Our target is a Spiroplasma protein annotated as containing the C-terminal domain of RuvB, the Holliday junction DNA helicase. The sequence we work with may be just one domain of it.

Here is the target: MQIYPLGLNSLQLAYLALFNNVNLDKSLSIETICQLLNEERKNLEIHYEPWLIHCGCLTKTTKGRKITIIGKEYINNNIILFRK

And here is the starting design, a 94-residue minibinder: SLKGFIALIIAITKMSAKSIDDLLDELSKYLDPDSIAKVREFFKDNPEFSEEMEEAMKNKKSKAGRAILIILSAALVDVLGDNLADDDDDDDDD

Structure prediction before any mutation:
Amino acid sequence: MQIYPLGLNSLQLAYLALFNNVNLDKSLSIETICQLLNEERKNLEIHYEPWLIHCGCLTKTTKGRKITIIGKEYINNNIILFRK
Amino acid sequence: SLKGFIALIIAITKMSAKSIDDLLDELSKYLDPDSIAKVREFFKDNPEFSEEMEEAMKNKKSKAGRAILIILSAALVDVLGDNLADDDDDDDDD
């Protein structure tokens, strides 16, 4: 399994990539995230989200999950590489 | 836009395309010709990205392959910039 900066694996990177075109004040529901990743909710909550929250890339809200400015910077630095 | 990005991800993960040309044909259902031209030129100018995208499309049934496909699709959305159809996603706030 490939490891990225902050110790993220490719599955967690894909999780953050879902927020690539999402404003910082917008939430994605956990159901939407499950659908996009083709993943069970419990796996996301147990194996993906705890480290993403700990790193400061993701927060939970009453409406779902939001990316933080740290997470946005991570996407810009680690996902959007081929434009340059 | 969120709904446009979500629709693109769903379309890419569900399509049977295994080549860049087939991918572009399927994307033409969602994107205007100017956007398709931008994506085609991007694939032409970035052969490593093109190879990774094709491999991910061939492996999309595995969790690892789907993850890579989503990551590459996010990069592709960034190429599109303002050209992706914008959709309202405000129902998740209320």

The site on the target is largely hydrophobic. One helix presents Leu13, Ala14, Ala17 and Leu18, and another adds Leu36 and Leu37. Around them lie a loop carrying Asn20, Asn21 and Val22, the charged Glu39, and a C-terminal stretch with Ile79, Ile80, Phe82 and Arg83. The binder meets this surface mainly with its first and fifth helices.

Every structure and binding effect you will meet here is computed, and none has been measured. We compare each mutant with the baseline, meaning the best design so far, and to begin with that is the starting design.

We start in the binder's first helix with Phe5Asp, which scores below the baseline. The phenylalanine lies against the target's Leu18 and Asn21, and with aspartate the prediction finds no reliable way to place the binder. A short, charged side chain is probably a poor partner for a leucine.

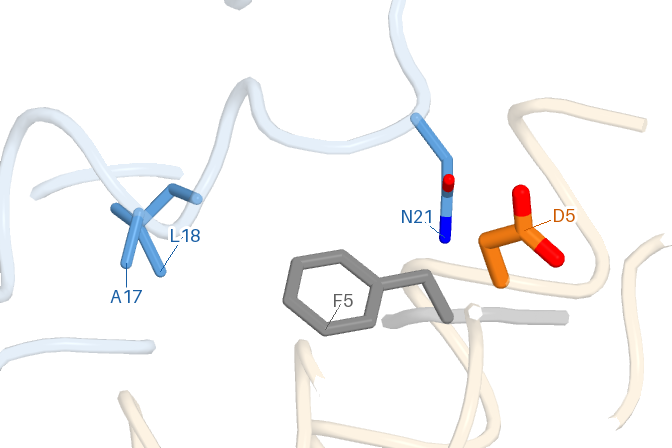
Phe5Asp near the target's Ala17, Leu18 and Asn21, with the old side chain in gray, the new one in orange and target residues in blue. Dashes in these pictures mark polar contacts in a single prediction; the description keeps to bonds found in a majority of the models.

Leu2Phe scores about level with the baseline. The leucine touches the target's Val22, and the larger ring keeps that contact while reaching Leu28. Elsewhere, the binder's Arg66 picks up a hydrogen bond to the backbone of the target's Gln35. These additions bring no clear predicted benefit, so we keep the leucine.

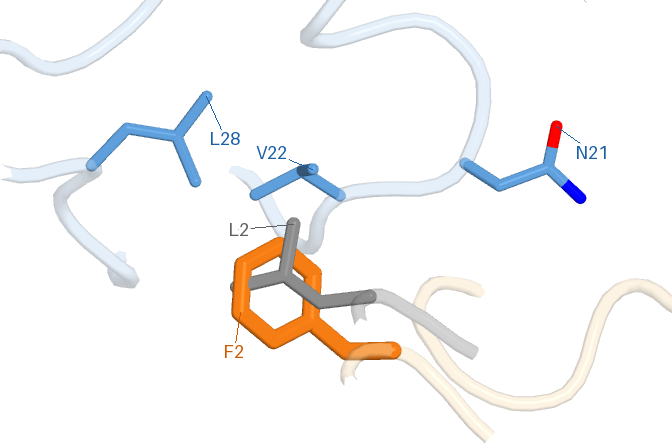
Leu2Phe beside the target's Asn21, Val22 and Leu28.

Now take Phe49Leu, Ala74Gly and Asp93Ala together. The predicted effect is negative, and no dependable complex emerges. In the baseline, Phe49 rests on the target's Phe82, while Asp93 only grazes the target. Ala74, in the fifth helix, sits against the target's Ala17 and Asn20, with a backbone hydrogen bond to the latter. Glycine removes a methyl group and tends to loosen a helix, which could matter, but we cannot separate these mutations.

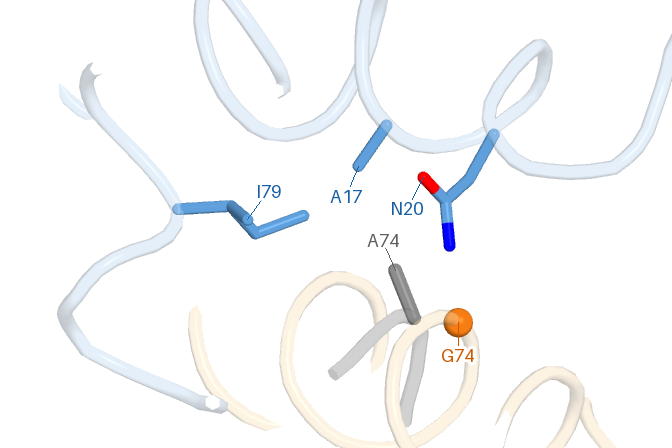
Ala74Gly with the target's Ala17, Asn20 and Ile79.

Asn83Glu leaves the prediction essentially unchanged. Neither side chain makes lasting contact with the target from this spot in the fifth helix. The binder's Phe42 and Phe49 both lose touch with the target's Phe82, which suggests those contacts are not decisive by themselves.

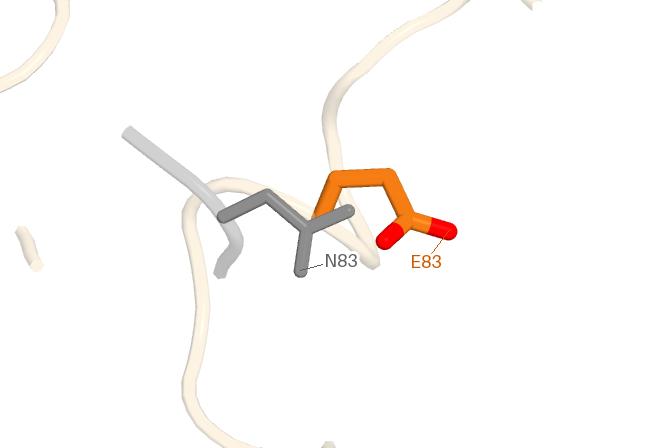
Asn83Glu, with no target residue close enough to be drawn.

One position along, Leu84Ile also has a neutral predicted effect. Both isomers stay off the interface. The binder's Asp78 gains a hydrogen bond to the target's Asn20, its Phe42 slips off the target's Phe82, and the baseline stays as it is.

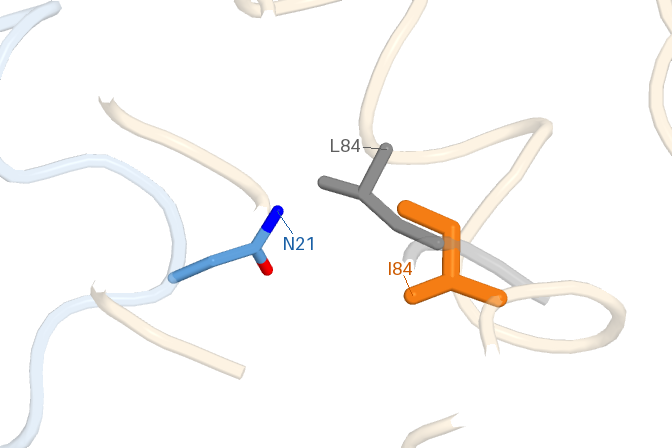
Leu84Ile and the target's Asn21.

Ala75Ile comes out even in the prediction. The alanine only brushes the target's Ile79 and Ile80, whereas isoleucine settles against Ile79 and Phe82. That looks like a good hydrophobic match, but the extra packing earns no clear advantage, and we leave it aside.

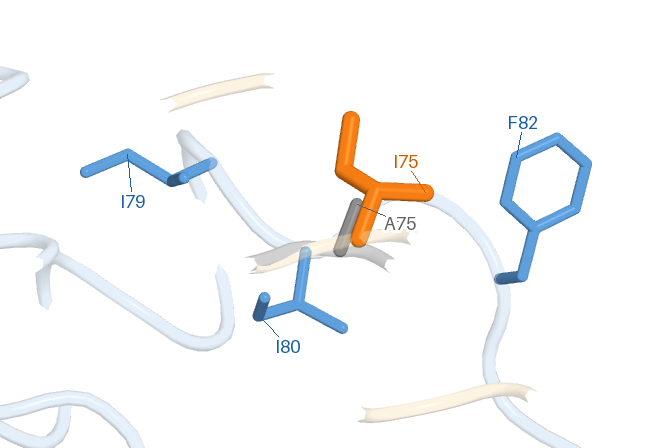
Ala75Ile facing the target's Ile79, Ile80 and Phe82.

The combination of Leu2Lys, Phe5Leu and Asp89Arg scores about the same as the baseline. Lys2 gives up the target's Val22, and Leu5 keeps Asn21 but no longer reaches Leu18. Arg89, in the binder's tail, skims the target's Lys26, and the binder's Ile71 gains contact with the target's Ile79. So, in this company at least, position 5 accepts a smaller hydrophobic residue.

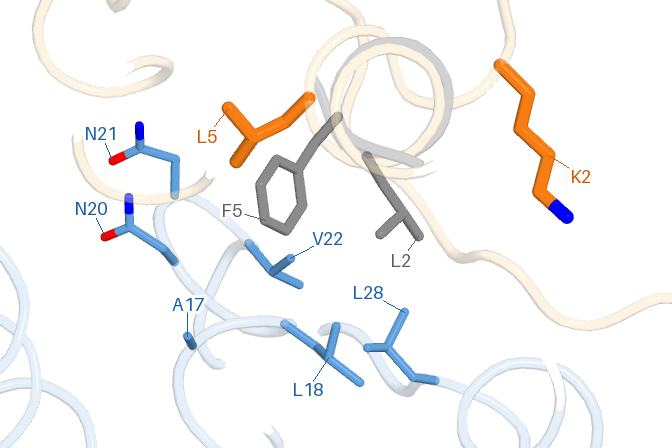
Phe5Leu and Leu2Lys near the target's Leu18, Asn21, Val22 and Leu28.

With Asn46Val, Ala74Tyr and Asp92Asn, the mutant comes out far behind in the prediction, and the binder has no convincing placement. Of the original residues, Asn46 hardly touches the target's Phe82, and Asp92 has no stable contact. Ala74 is the one pressed against the target, at Ala17 and Asn20. I would suspect that tyrosine is too large for that space, although it is not tested alone.

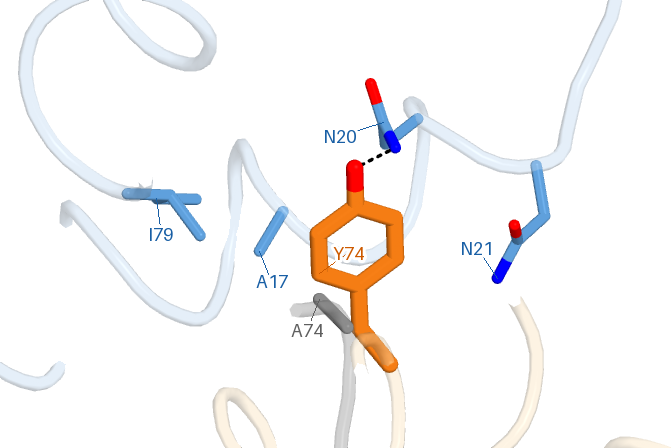
Ala74Tyr among the target's Ala17, Asn20, Asn21 and Ile79.

Back in the first helix, Ile9Leu scores above the baseline. Isoleucine barely reaches the target's Leu36, while leucine packs against it. The two are the same size, but leucine branches farther from the backbone, which plausibly puts its methyl groups where they fit. The binder's Ile6 also meets the target's Leu28, and its Arg66 trades contact with Asn38 for a hydrogen bond to the Gln35 backbone. This mutant becomes our baseline.

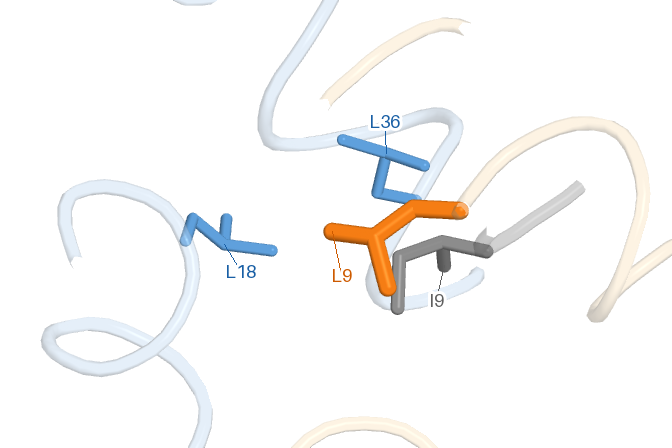
Ile9Leu next to the target's Leu18 and Leu36.

On that background we make Phe5Tyr, and the predicted effect is positive. Phenylalanine here lies against the target's Leu18, Asn20 and Asn21. Tyrosine packs against Leu18, Asn21 and Val22, and forms hydrogen bonds to the backbone of Ala17 and Leu18. The likely advantage is that the ring still covers hydrophobic surface while the hydroxyl finds polar partners where the target's helix ends. Neighbouring contacts adjust too, with the binder's Ile70 reaching Leu36 as its Ile6 leaves it. We carry Tyr5 forward with Leu9.

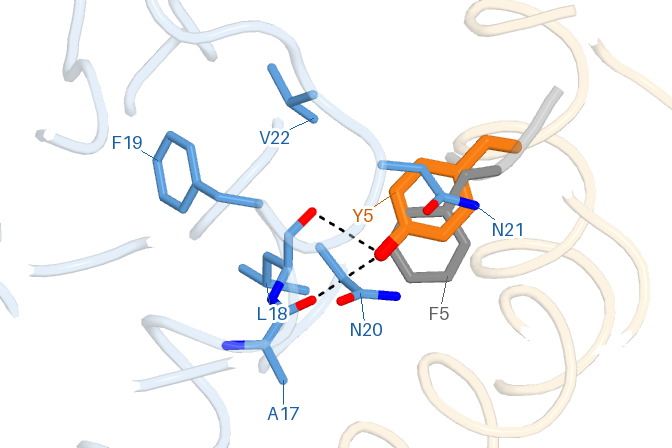
Phe5Tyr with the target's Ala17, Leu18, Asn21 and Val22.

Ile6Leu, Ile70Thr and Asp94Tyr together come out behind in the prediction. Leu6 keeps the contact with the target's Leu28, and Tyr94 only skirts the surface. The conspicuous change is in the fifth helix, where Ile70 spans the target's Ala14, Leu18, Leu36 and Leu37, and the smaller, polar threonine holds only Ala14. The binder's Arg66 also loses Leu37 and its hydrogen bonds to the Gln35 and Leu36 backbone. Poorer filling at position 70 is a reasonable explanation, though this combination cannot prove it.

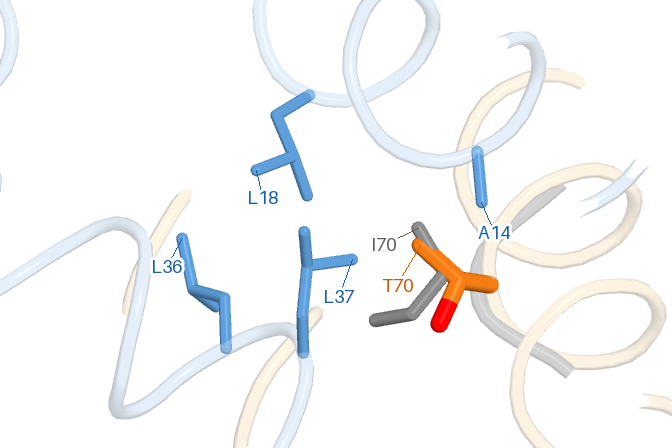
Ile70Thr against the target's Ala14, Leu18, Leu36 and Leu37.

Ile70Tyr, on its own, scores far below the baseline. Tyrosine still touches the target's Leu18 and Leu37, and even forms a hydrogen bond to the Leu36 backbone, but it gives up the packing on Ala14 and Leu36. The binder's Arg66 loses its bond to Gln35, and its Phe42 and Phe49 leave the target's Phe82. Taking threonine and tyrosine together, I infer that this patch suits a nonpolar side chain of about isoleucine's size.

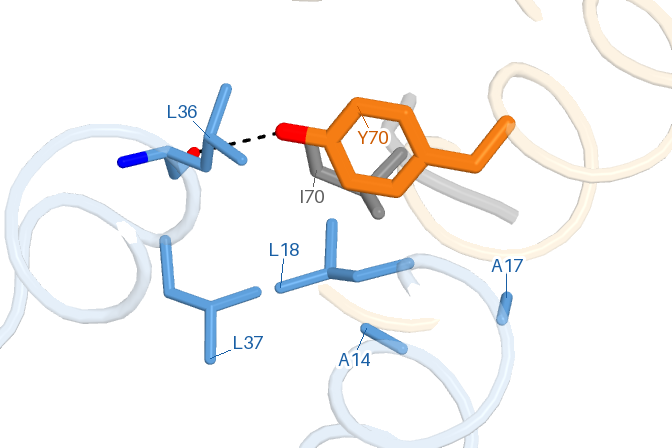
Ile70Tyr amid the target's Ala14, Ala17, Leu18, Leu36 and Leu37.

Ala64Asp makes no appreciable difference to the prediction. The alanine, in the fifth helix, has no steady partner, and aspartate adds a hydrogen bond to the target's Ser10. Such a bond may do little more than replace one to water. We stay with alanine.

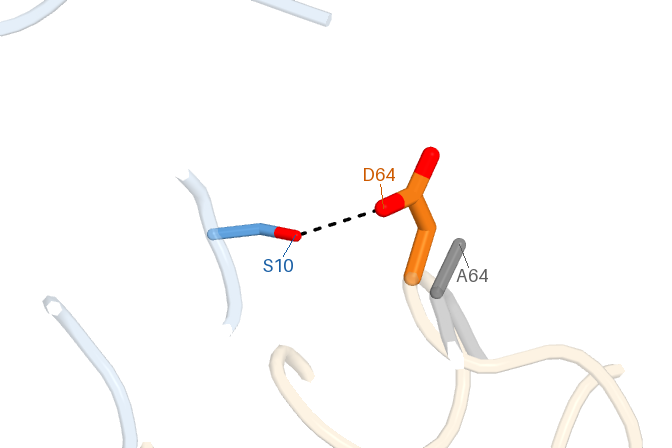
Ala64Asp and the target's Ser10.

For Leu2Val, Leu9Ala and Glu52Lys, the predicted effect is strongly negative. Val2 still touches the target's Val22, and Lys52 lies against Phe82, which the glutamate only grazes. Ala9, however, no longer reaches the target's Leu36. Elsewhere in the binder, Tyr5 loses Val22, Phe42 loses Phe82, and Arg66 loses its bond to Gln35. Shortening position 9 is my leading suspect, given what leucine does there, but the other mutations may contribute.

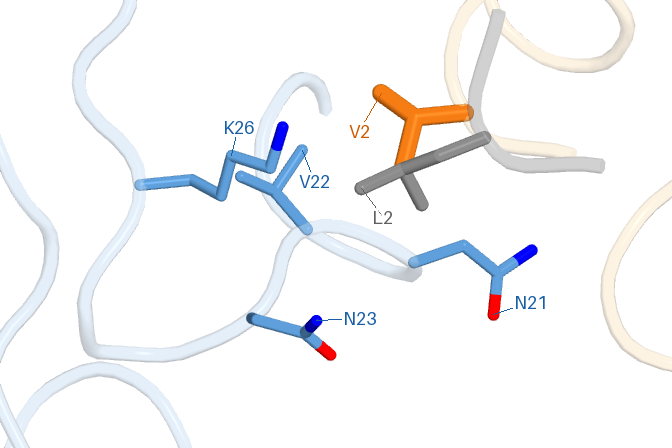
Leu2Val near the target's Asn21, Val22, Asn23 and Lys26.

Within the fifth helix, Ile71Leu, Leu72Phe and Ala74Gly put the mutant far behind in the prediction. Leu71 keeps the target's Leu13 but exchanges Ala14 for Ala17 and Phe82. Phe72 loses the leucine's contact with the target's Phe82. Gly74 gives up both the packing on Ala17 and the backbone hydrogen bond to Asn20. The helix seems to sit differently, and although we cannot single out a cause, every mutant that replaces Ala74 has fallen behind.

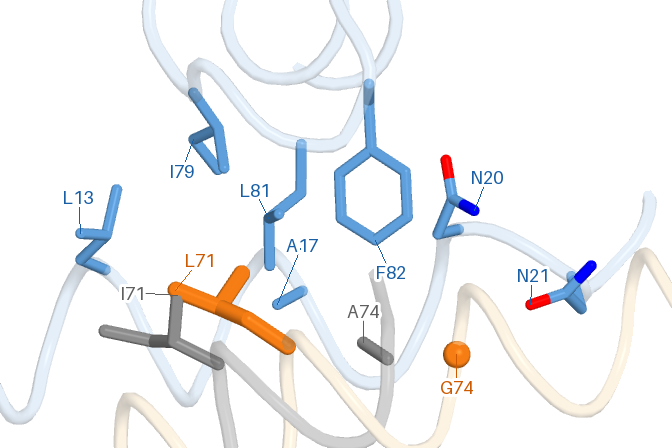
Ile71Leu and Ala74Gly with the target's Leu13, Ala17, Asn20 and Phe82.

Ala11Leu, Glu54Asp and Leu72His together come out ahead in the prediction. Binder positions 11 and 54, in the first and fourth helices, make no lasting target contact before or after, and His72 drops the leucine's contact with the target's Phe82. The contacts do not explain this gain, and we cannot credit any one mutation. All three enter the baseline.

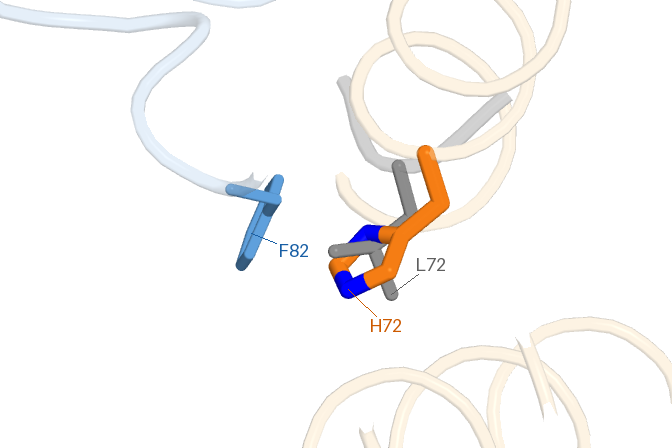
Leu72His beside the target's Phe82.

That gives us the best design overall, which carries Phe5Tyr, Ile9Leu, Ala11Leu, Glu54Asp and Leu72His. It scores far above the starting design, and its interface is predicted with confidence.

Its sequence is: SLKGYIALLILITKMSAKSIDDLLDELSKYLDPDSIAKVREFFKDNPEFSEEMDEAMKNKKSKAGRAILIIHSAALVDVLGDNLADDDDDDDDD

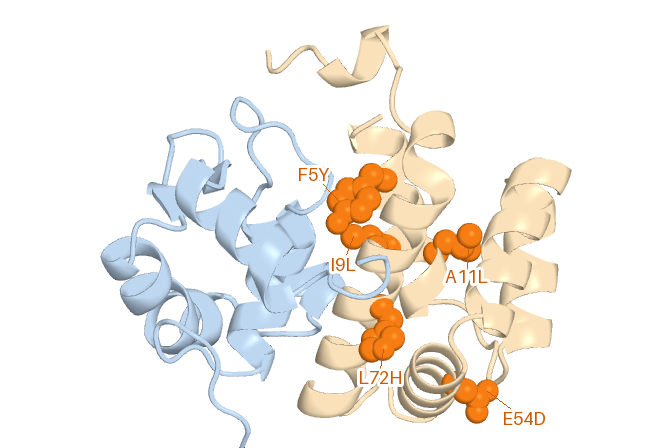
The whole final complex, with the target in pale blue, the binder in pale orange and side chains that differ from the start as orange spheres.

So what does this target want from a binder? The predictions favor closely fitted hydrophobic side chains at the centre: isoleucine at binder position 70, over the target's Ala14, Leu18 and Leu36, and leucine at position 9, against Leu36. At position 5 they favor tyrosine, which combines packing with hydrogen bonds to the target's backbone at Ala17 and Leu18.

On less direct evidence, they favor keeping the binder's Ile71 against the target's Leu13 and Ala14, its small Ala74 against Ala17, and its Arg66 bonded to the Gln35 and Leu36 backbone. Around the rim, the model also pairs the binder's Lys63 with the target's Glu39, and its Asp78 with Asn20 and Asn21, though neither binder residue is mutated here.

The predictions argue against aspartate at position 5 and tyrosine at 70, and more tentatively against threonine at 70, alanine at 9, and glycine or tyrosine at 74. Extra contacts from positions 2, 64 and 75 bring no clear predicted gain, so the fit over the target's central leucines deserves your attention first.